Researcher: A valine with an exposed backbone edge sits in a strand of our target, molybdenum cofactor biosynthesis protein B from Pseudomonadota. The binder is an antibody Fv.

Target: MAIDESRQFKPINIALLTVSDTRGPDEDTSGDLLAARIEAAGHKLADRAILRDDADLITAKLNEWIENPDVDAVISTGGPG

Starting design: VH: QVQLVQSGAEVKKPGSSVKVSCKASGGSISNNRVSWVRQAPGQGLEWMGWIIPKKGKANYAQKFQGRVIITADESSNTAYMELNSLKSEDTAVYYCAKIGFSIINIDSGSFLKKTYIWGQGTMVTVSS VL: DIVLTQTPLSLPVSLGDQASISCRSSQSLLDSNGNSYLHWYLQKPGQSPKLLIYKGYINASGVPDRFSGSGSGTDFTLKISRVEAEDLGVYFCSQRDYDSTYTFGAGTKLELK

The two are predicted to dock like this:
Amino acid sequence: MAIDESRQFKPINIALLTVSDTRGPDEDTSGDLLAARIEAAGHKLADRAILRDDADLITAKLNEWIENPDVDAVISTGGPG
Amino acid sequence: QVQLVQSGAEVKKPGSSVKVSCKASGGSISNNRVSWVRQAPGQGLEWMGWIIPKKGKANYAQKFQGRVIITADESSNTAYMELNSLKSEDTAVYYCAKIGFSIINIDSGSFLKKTYIWGQGTMVTVSS
Amino acid sequence: DIVLTQTPLSLPVSLGDQASISCRSSQSLLDSNGNSYLHWYLQKPGQSPKLLIYKGYINASGVPDRFSGSGSGTDFTLKISRVEAEDLGVYFCSQRDYDSTYTFGAGTKLELK
């Protein structure tokens, strides 16, 4: 019998953006947890960035990811405060 | 979210040129590729080239090198495709397209999915 | 340049049939991460093409699960498990080459017998 493939899980490549005015890469606990959840769900963490809450920096990073064929989606976390 | 609106249909004679515009709203086109694709009647889609408006230099598919000029004007948020020395074989619908994000807000942030956004198409008819 | 060859070019069906469309690339589309950036589009008459499948097998948002993509490298397949009237139109495979060119297959017209 063929297995019903109509509801197959399909992994995607996710970039993770942490928006924080205070944290660097060594201090991003929320991003670390979300990265682990992405991979636990069976998706791929394709890239990761921590940026201050600066519209120009965030826009530049999103534009880079638009052109990156290895990125399917972006999850952002953090924000002002 | 981003919309691409193209200039209207054109009827041209062989040997002339056409310039099609593609104006974006709902987001800037400056930092990402705007691509041009055409489809002759009953035929497949044919990628012509692209530009990143801020960088200014266009890239062309080899078939169109020398006949097509792709430009952009950041101040009007508009990309252009000009095709020279028109022939009857150039009769087609011409599309602009770009990649953007669909945004879904979630409890702890946002989920942004990459999508392709297409203009409505511009029919160019080349006939004597 | 990369050439995408679709077969068949015309696919007459009855509603409820399974449909299968092939796309073969003249060069491997496999990147260093094991991904093949092959996309599938549907174009209905008078409309712009709409994305169905990206990265060879991932359904775009809002695309029903009766559509599925498979394959890797050079050989790719789009399947429709039960064709509905809204599925009629022309299907294109497409690839985003390395930064130099984009190419499309010639299209497969899915039409009623």
């Amino acid at each position: 019998m063929a297995i019903d493939e109509s509801r197959q899980f399909k992994p995607i490549n996710i970039a993770l953006l942490t928006v924080s005015d205070t944290r660097g890469p060594d201090e991003d606990t929320s991003g670390d947890l979300l990265a682990a959840r992405i991979e636990a769900a069976g998706h791929k963490l394709a890239d990761r960035a921590i940026l201050r809450d600066d519209a120009d920096l965030i826009t530049a990073k999103l534009n880079e990811w638009i052109e990156n064929p290895d990125v399917d989606a972006v999850i952002s976390t953090g924000g002002p405060g | 979210q981003v919309q691409l609106v193209q200039s209207g249909a054109e009827v041209k004679k062989p040997g002339s040129s056409v310039k099609v515009s593609c104006k974006a709203s709902g987001g800037s086109i400056s930092n990402n590729r705007v691509s041009w694709v055409r489809q002759a009647p009953g035929q497949g889609l044919e990628w012509m080239g692209w530009i990143i408006p801020k960088k200014g230099k266009a890239n062309y598919a080899q078939k169109f090198q020398g006949r097509v000029i792709i430009t952009a004007d950041e101040s009007s948020n508009t990309a252009y495709m000009e095709l020279n020395s028109l022939k009857s074989e150039d009769t087609a619908v011409y599309y602009c397209a770009k990649i953007g994000f669909s945004i879904i807000n979630i409890d702890s942030g946002s989920f942004l999915k990459k999508t392709y956004i297409w203009g409505q198409g511009t029919m160019v008819t080349v006939s004597s | 340049d990369i050439v995408l060859t679709q077969t068949p070019l015309s696919l007459p069906v009855s509603l409820g049939d399974q449909a299968s469309i092939s796309c073969r690339s003249s060069q491997s589309l496999l990147d260093s991460n094991g991904n093949s950036y092959l996309h599938w589009y549907l174009q209905k008459p008078g409309q712009s093409p709409k994305l169905l499948i990206y990265k060879g097998y991932i359904n775009a948002s809002g695309v029903p699960d009766r559509f599925s993509g498979s394959g890797s490298g050079t050989d790719f397949t789009l399947k429709i498990s039960r064709v509905e009237a809204e599925d009629l139109g022309v299907y294109f495979c497409s690839q985003r080459d390395y930064d130099s060119t984009y190419t499309f297959g010639a299209g497969t017209k899915l039409e009623l017998k």

Modeller: All structures and binding effects here are computed, with none checked by experiment. Numbering is sequential along each chain. Binder residues are marked heavy or light, and the rest are the target's. Each round alters the template, the best design so far.

Researcher: What does heavy N32→L/S110→N/L112→F do? The asparagine contacts N63 and I66, the serine hydrogen-bonds to S76, and the leucine rests against L62 and V74.

Modeller: Predicted affinity decreases sharply. No reliable pose emerges, so contacts cannot show which change is responsible.

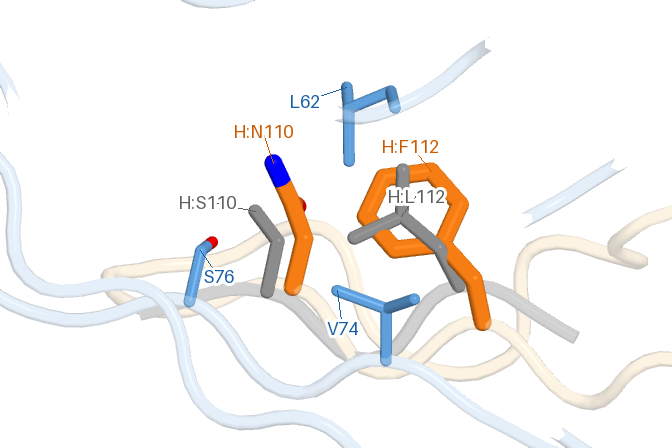
Heavy L112→F/S110→N near target L62, V74 and S76, with old side chains gray, new ones orange and target residues blue. Only one of the repeated predictions is pictured each time, with dashes for its possible hydrogen bonds; the text goes by what most predictions agree on, which may be fewer bonds.

Researcher: And heavy F111→Y/K114→Q with light Y37→Q? The phenylalanine covers I12, A73 and I75, the lysine bonds to the backbone of W65, I66, N68, V71 and D72, and the tyrosine grazes D70.

Modeller: There is a large decrease in predicted affinity, with no dependable pose. Lysine's charge probably suits the carbonyls at this helix end, though its role isn't isolated.

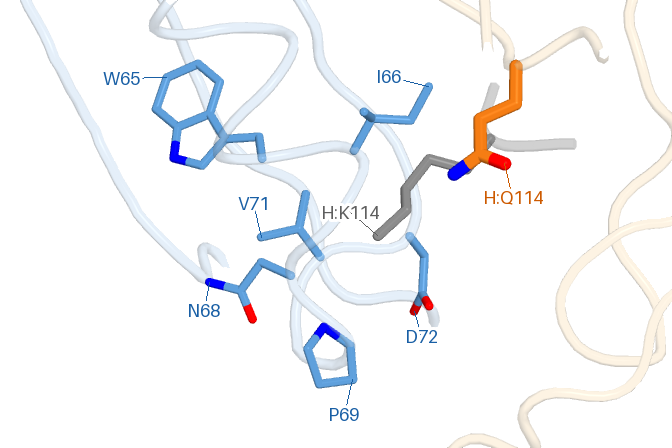
Heavy K114→Q near target W65, I66, N68, P69, V71 and D72.

Researcher: What about heavy S108→K/L112→V/K113→R with light N35→D? The leucine meets L62 and V74, the serine skims S76 to G78, the lysine skims D72 and A73, and the asparagine lacks a regular partner.

Modeller: Predicted affinity decreases steeply. The pose is uncertain, but valine may be too short to reach L62.

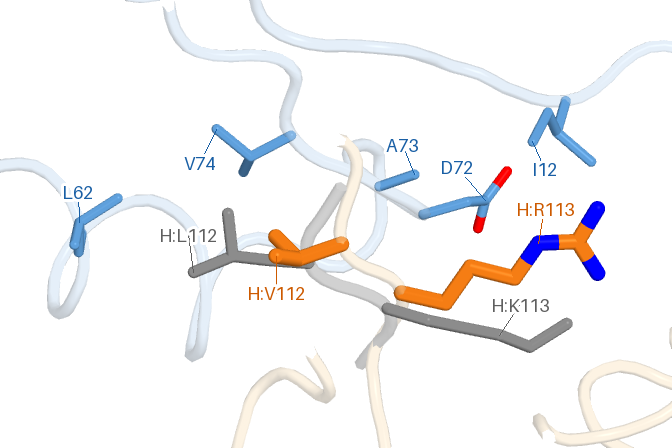
Heavy L112→V/K113→R near target I12, L62, D72, A73 and V74.

Researcher: Next is heavy I52→K/S110→T/K113→L with light R96→S. The serine bonds to S76, the lysine brushes D72 and A73, and the others make no lasting contact.

Modeller: Predicted affinity increases greatly, and all four changes enter the template. Heavy T110 keeps the backbone pairing with S76, and the other changed positions gain no contacts. The antibody shifts, bringing heavy N31 to N63, light I58 to D72 and light Y98 to P69. That broader footprint may explain the gain, which no single change can claim.

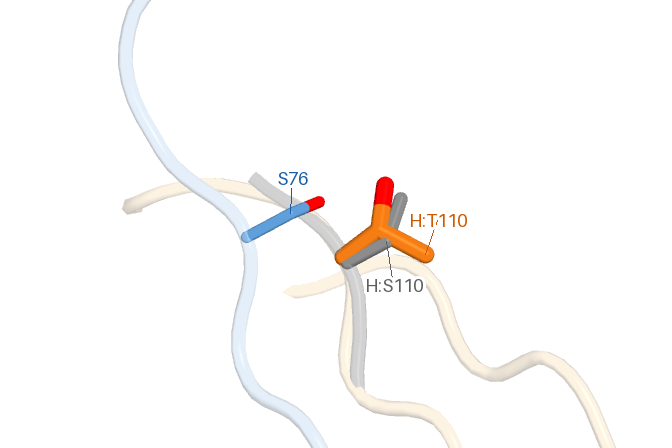
Heavy S110→T beside target S76.

Researcher: How does heavy N31→G/G100→Y with light N33→Q/I58→R fare? The asparagines bond to N63 and D70 respectively, the glycine grazes I66, and the isoleucine lies against I12 and D72.

Modeller: It greatly decreases predicted affinity. Light R58 forms a salt bridge with D72, which apparently cannot repay the loss of its I12 packing and both asparagine bonds.

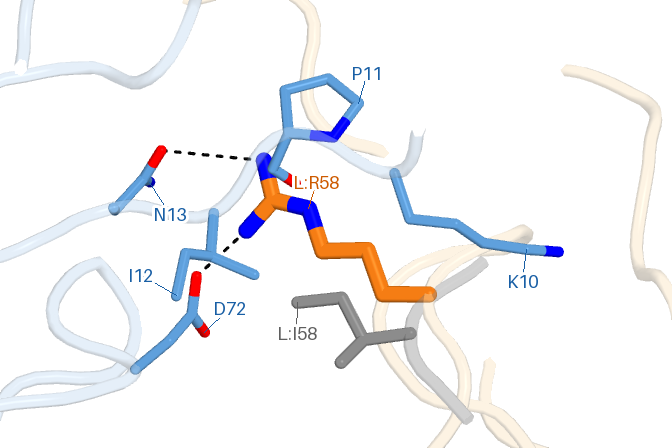
Light I58→R near target K10, P11, I12, N13 and D72, with the old binder overlaid on the new pose.

Researcher: And heavy I99→T/I106→W/G109→N? The first packs against I66, while the others skim I75 and S76.

Modeller: Predicted affinity decreases. Heavy T99 still meets I66 and heavy N109 bonds to T77, but light Y98 leaves P69. These contacts offer no clear explanation.

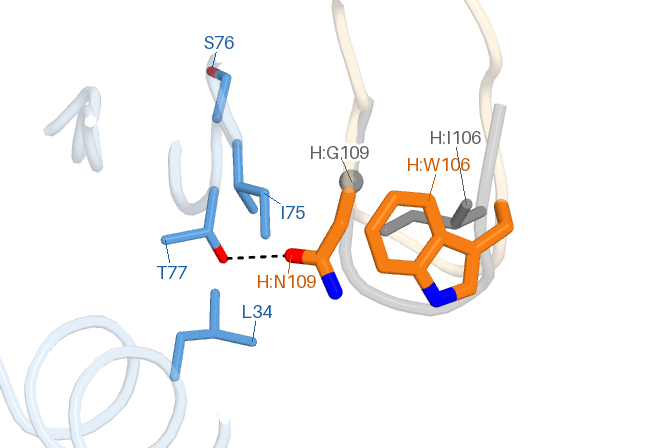
Heavy G109→N/I106→W near target L34, I75, S76 and T77.

Researcher: What follows from heavy F101→G/S108→A with light N33→Q? The phenylalanine covers I66 and V74, the serine brushes L34, S76 and T77, and the asparagine bonds to D70.

Modeller: A steep decrease in predicted affinity. Heavy A108 reaches L34 and light Q33 bonds to K44, but heavy G101 hardly meets I66 and heavy K114 loses part of its network. Removing the ring plausibly hollows out the hydrophobic core.

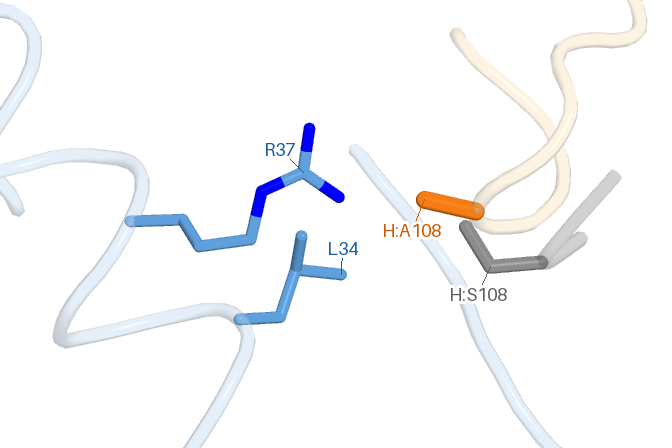
Heavy S108→A near target L34 and R37.

Researcher: Consider heavy L112→V with light N33→Y/N35→Y. The leucine contacts L62 and V74, and both asparagines bond to D70.

Modeller: Predicted affinity decreases heavily, and no trustworthy pose remains. Shortening the leucine or crowding D70 with rings could each contribute.

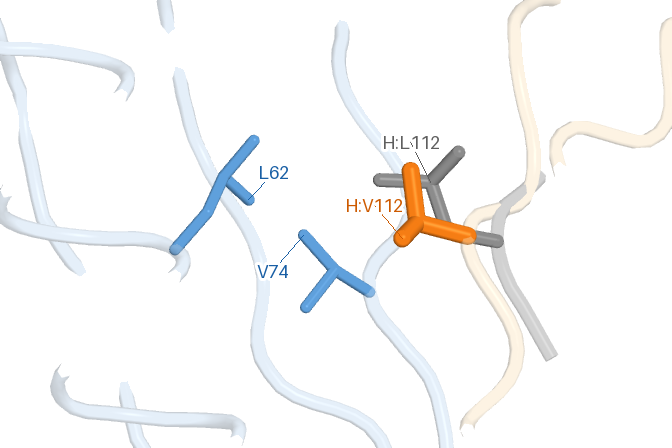
Heavy L112→V beside target L62 and V74.

Researcher: And heavy F101→Y/L112→R/K114→F? The first two cover L62, I66 and V74, and the lysine holds the backbone between W65 and D72.

Modeller: The decrease in predicted affinity is large, with the pose unresolved. Arginine presumably puts charge on a nonpolar patch, while phenylalanine cannot supply lysine's side-chain hydrogen bonds.

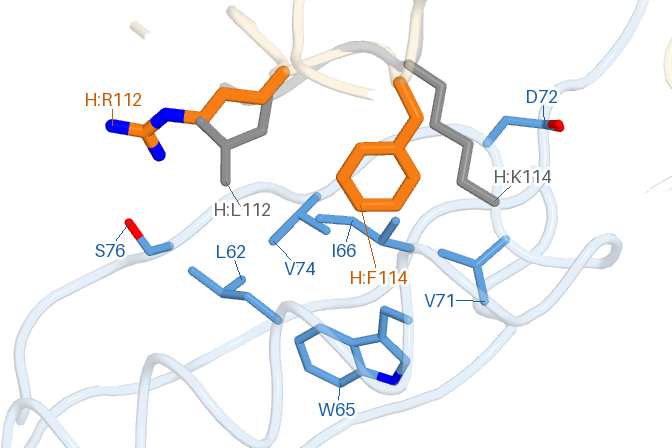
Heavy K114→F/L112→R near target L62, W65, I66, V71, D72 and V74.

Researcher: What of heavy S108→E/L112→F with light Y98→K? The serine skims L34, S76 and T77, the leucine meets L62 and V74, and the tyrosine contacts E67 and P69.

Modeller: Predicted affinity increases, making this the template. Heavy F112 keeps leucine's contacts, heavy E108 packs against L34, and heavy F101 regains L62, while light K98 disengages. Fuller hydrophobic packing is a likely reason. The same phenylalanine appeared in the first round, so its accompanying residues seem to matter.

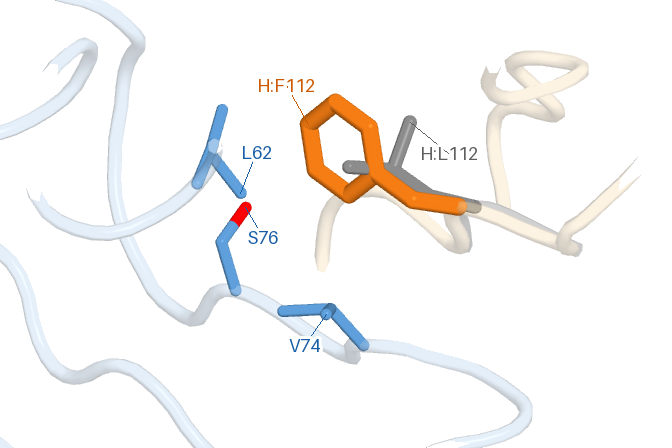
Heavy L112→F near target L62, V74 and S76.

Researcher: Now take heavy G109→P/T110→V/F112→D with light Y57→F. The glycine grazes S76, the threonine pairs with it, the phenylalanine covers L62 and V74, and the tyrosine touches K10 and bonds to P11's backbone.

Modeller: Predicted affinity decreases sharply. The pose moves, and although the strand pairing survives, heavy D112 loses the packing and light F57 the P11 bond. A carboxylate against nonpolar residues is probably costly.

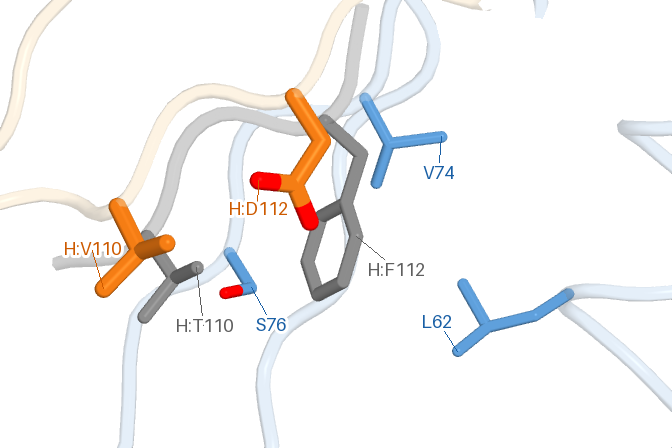
Heavy F112→D/T110→V near target L62, V74 and S76.

Researcher: And heavy E108→D/G109→V/F111→L/F112→M? The glutamate meets L34, the glycine grazes S76, and the rings cover A73 and I75, and L62 and V74, respectively.

Modeller: Predicted affinity holds about level, so the template stays. Heavy D108 and heavy L111 make only glancing contacts, but heavy M112 retains L62 and V74. A long, flexible hydrophobe seems able to replace that ring.

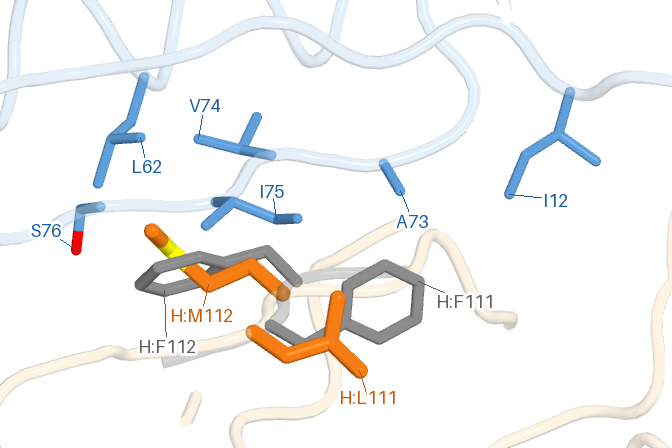
Heavy F112→M/F111→L near target I12, L62, A73, V74 and I75.

Researcher: How about heavy F101→G/E108→M/F111→Y/F112→V? Between them the rings cover L62, I66 and A73 to I75, and the glutamate touches L34.

Modeller: This brings a large decrease in predicted affinity. Heavy M108 adds R37 and heavy Y111 keeps its packing, but heavy V112 misses L62 and heavy G101 only brushes I66. The thinner core probably outweighs the peripheral gain.

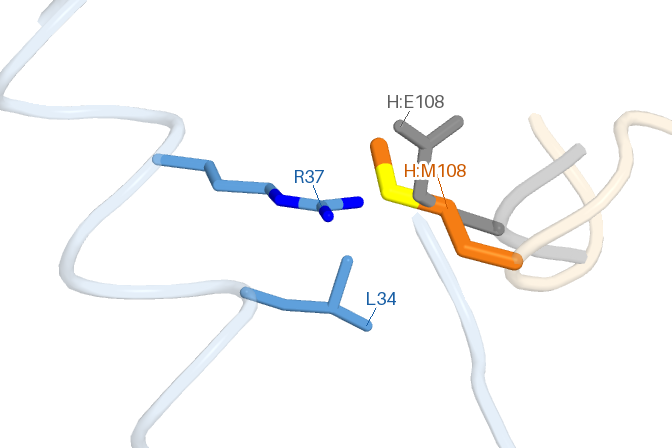
Heavy E108→M near target L34 and R37.

Researcher: What does heavy A58→T/I99→K with light G56→A give? Only the isoleucine has a steady contact, with I66.

Modeller: Predicted affinity is essentially unchanged, and the template is kept. Heavy K99 still lies against I66, perhaps using its hydrocarbon stem, and the other two stay clear of the target.

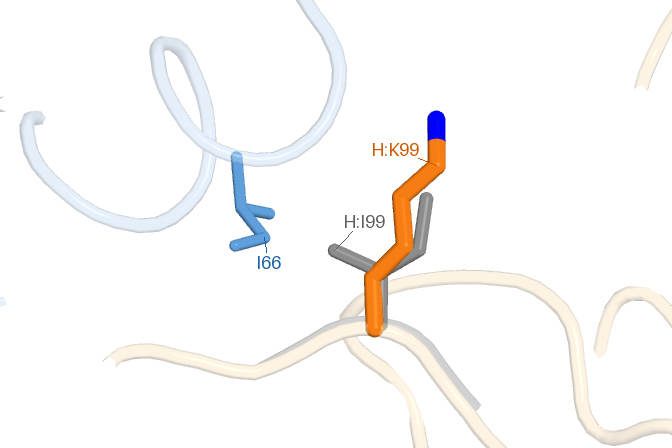
Heavy I99→K beside target I66.

Researcher: And heavy F111→Y with light Y57→V/I58→D? The phenylalanine meets A73 and I75, the tyrosine K10 and P11, and the isoleucine I12 and D72.

Modeller: Predicted affinity decreases greatly. In a shifted pose, heavy Y111 keeps its contacts, but light V57 loses the P11 bond and light D58 scarcely reaches I12. Repulsion from D72 may contribute.

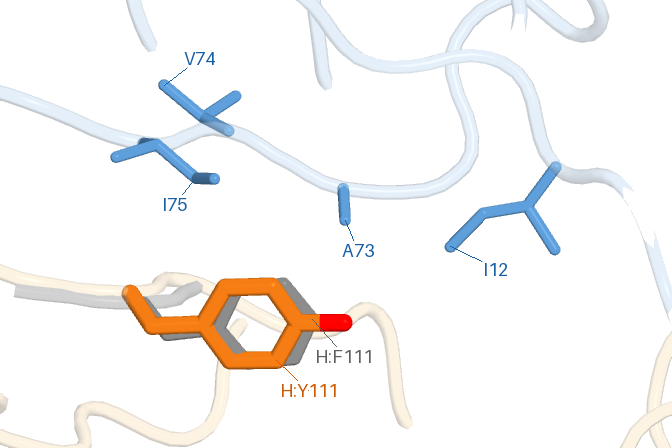
Heavy F111→Y near target I12, A73, V74 and I75.

Researcher: Next comes heavy G100→R/G109→A/T110→G/F112→I. The glycines skim I66 and S76, the threonine pairs with S76, and the phenylalanine pairs with V74 while covering it and L62.

Modeller: Predicted affinity decreases steeply. The antibody moves and none of the four keeps a stable contact. Glycine's flexibility, isoleucine's branching or arginine's bulk might undo the strand pairing.

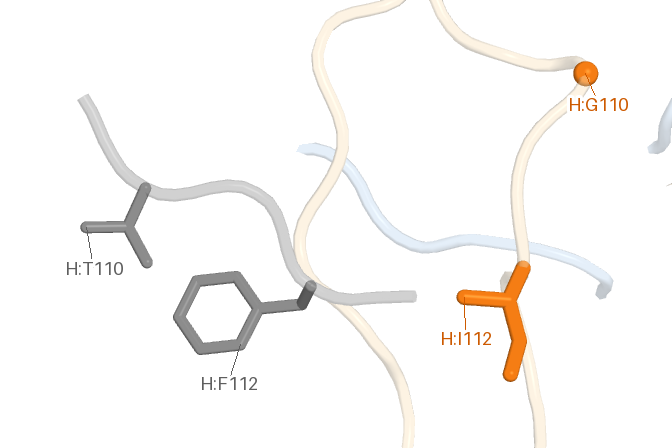
Heavy F112→I/T110→G, with the old binder overlaid on the new pose and no target residue near enough to draw.

Researcher: What about light Y37→L/K55→N/Y57→E? The tyrosines bond to the backbones of P69 and P11, and the lysine forms a salt bridge with D72.

Modeller: A large decrease in predicted affinity results. Light L37 loses contact, light N55 offers D72 only a hydrogen bond, and light E57 bonds to K10 instead of P11. Lost reach and charge pairing are plausible causes.

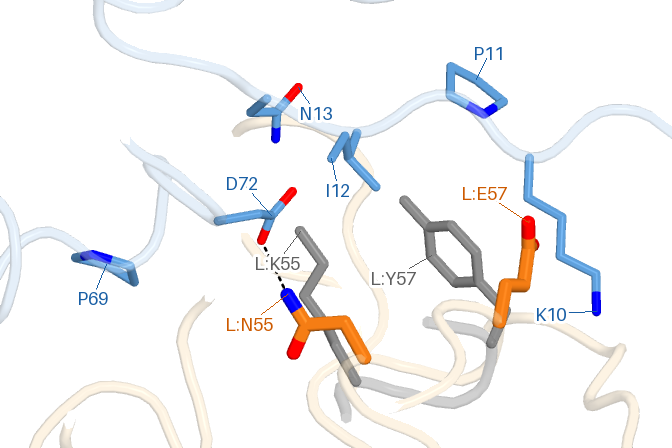
Light Y57→E/K55→N near target K10, P11, I12, P69 and D72.

Researcher: And light Y54→F/Y57→L/I58→V? The first, a framework residue, grazes D72, the second contacts K10 and P11, and the third I12 and D72.

Modeller: Predicted affinity decreases sharply. The pose shifts and light F54 packs against D72, but light L57 lacks the P11 bond and light V58 falls out of contact. This edge seems to need both tyrosine's hydrogen bond and isoleucine's length.

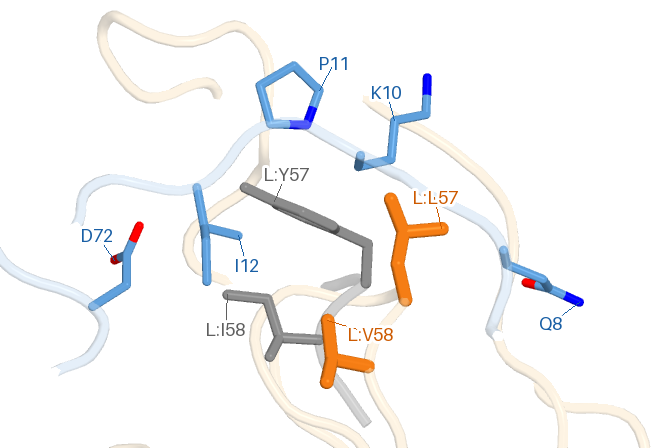
Light Y57→L/I58→V near target Q8, K10, P11, I12 and D72.

Researcher: Which design comes out best overall?

Modeller: The template from round ten, with predicted affinity far above the start. It carries heavy I52→K/S108→E/S110→T/L112→F/K113→L and light R96→S/Y98→K.

Final design: VH: QVQLVQSGAEVKKPGSSVKVSCKASGGSISNNRVSWVRQAPGQGLEWMGWIKPKKGKANYAQKFQGRVIITADESSNTAYMELNSLKSEDTAVYYCAKIGFSIINIDEGTFFLKTYIWGQGTMVTVSS VL: DIVLTQTPLSLPVSLGDQASISCRSSQSLLDSNGNSYLHWYLQKPGQSPKLLIYKGYINASGVPDRFSGSGSGTDFTLKISRVEAEDLGVYFCSQSDKDSTYTFGAGTKLELK

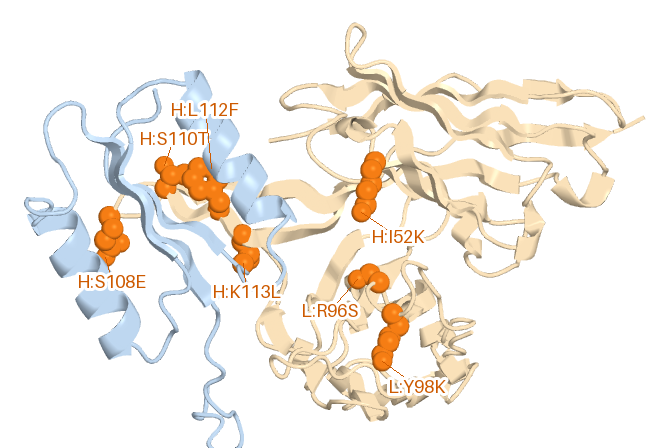
The final complex, with the target pale blue, the binder pale orange and side chains that differ from the start as orange spheres.

Researcher: So what does this target want from a binder?

Modeller: The predictions favor a third heavy-chain loop that pairs with the target's strand, backbone to backbone, through heavy T110 at S76 and heavy F112 at V74. Large hydrophobes should cover L62, I66 and V74: phenylalanine at heavy 101, and phenylalanine, methionine or leucine at heavy 112. Heavy 111 suits a nonpolar side chain beside I75, and heavy K114 supplies hydrogen bonds at the helix end.

Around that core, they favor light Y37 and light Y57 bonding to the P69 and P11 backbones, light N33 and light N35 bonding to D70, light K55 pairing with D72, and light I58 against I12.

They disfavor glycine at heavy 101, charged or beta-branched residues at heavy 112, replacing heavy K114, and losing the tyrosine or isoleucine at light 57 and 58. Because every round combines changes, each of these preferences remains an inference.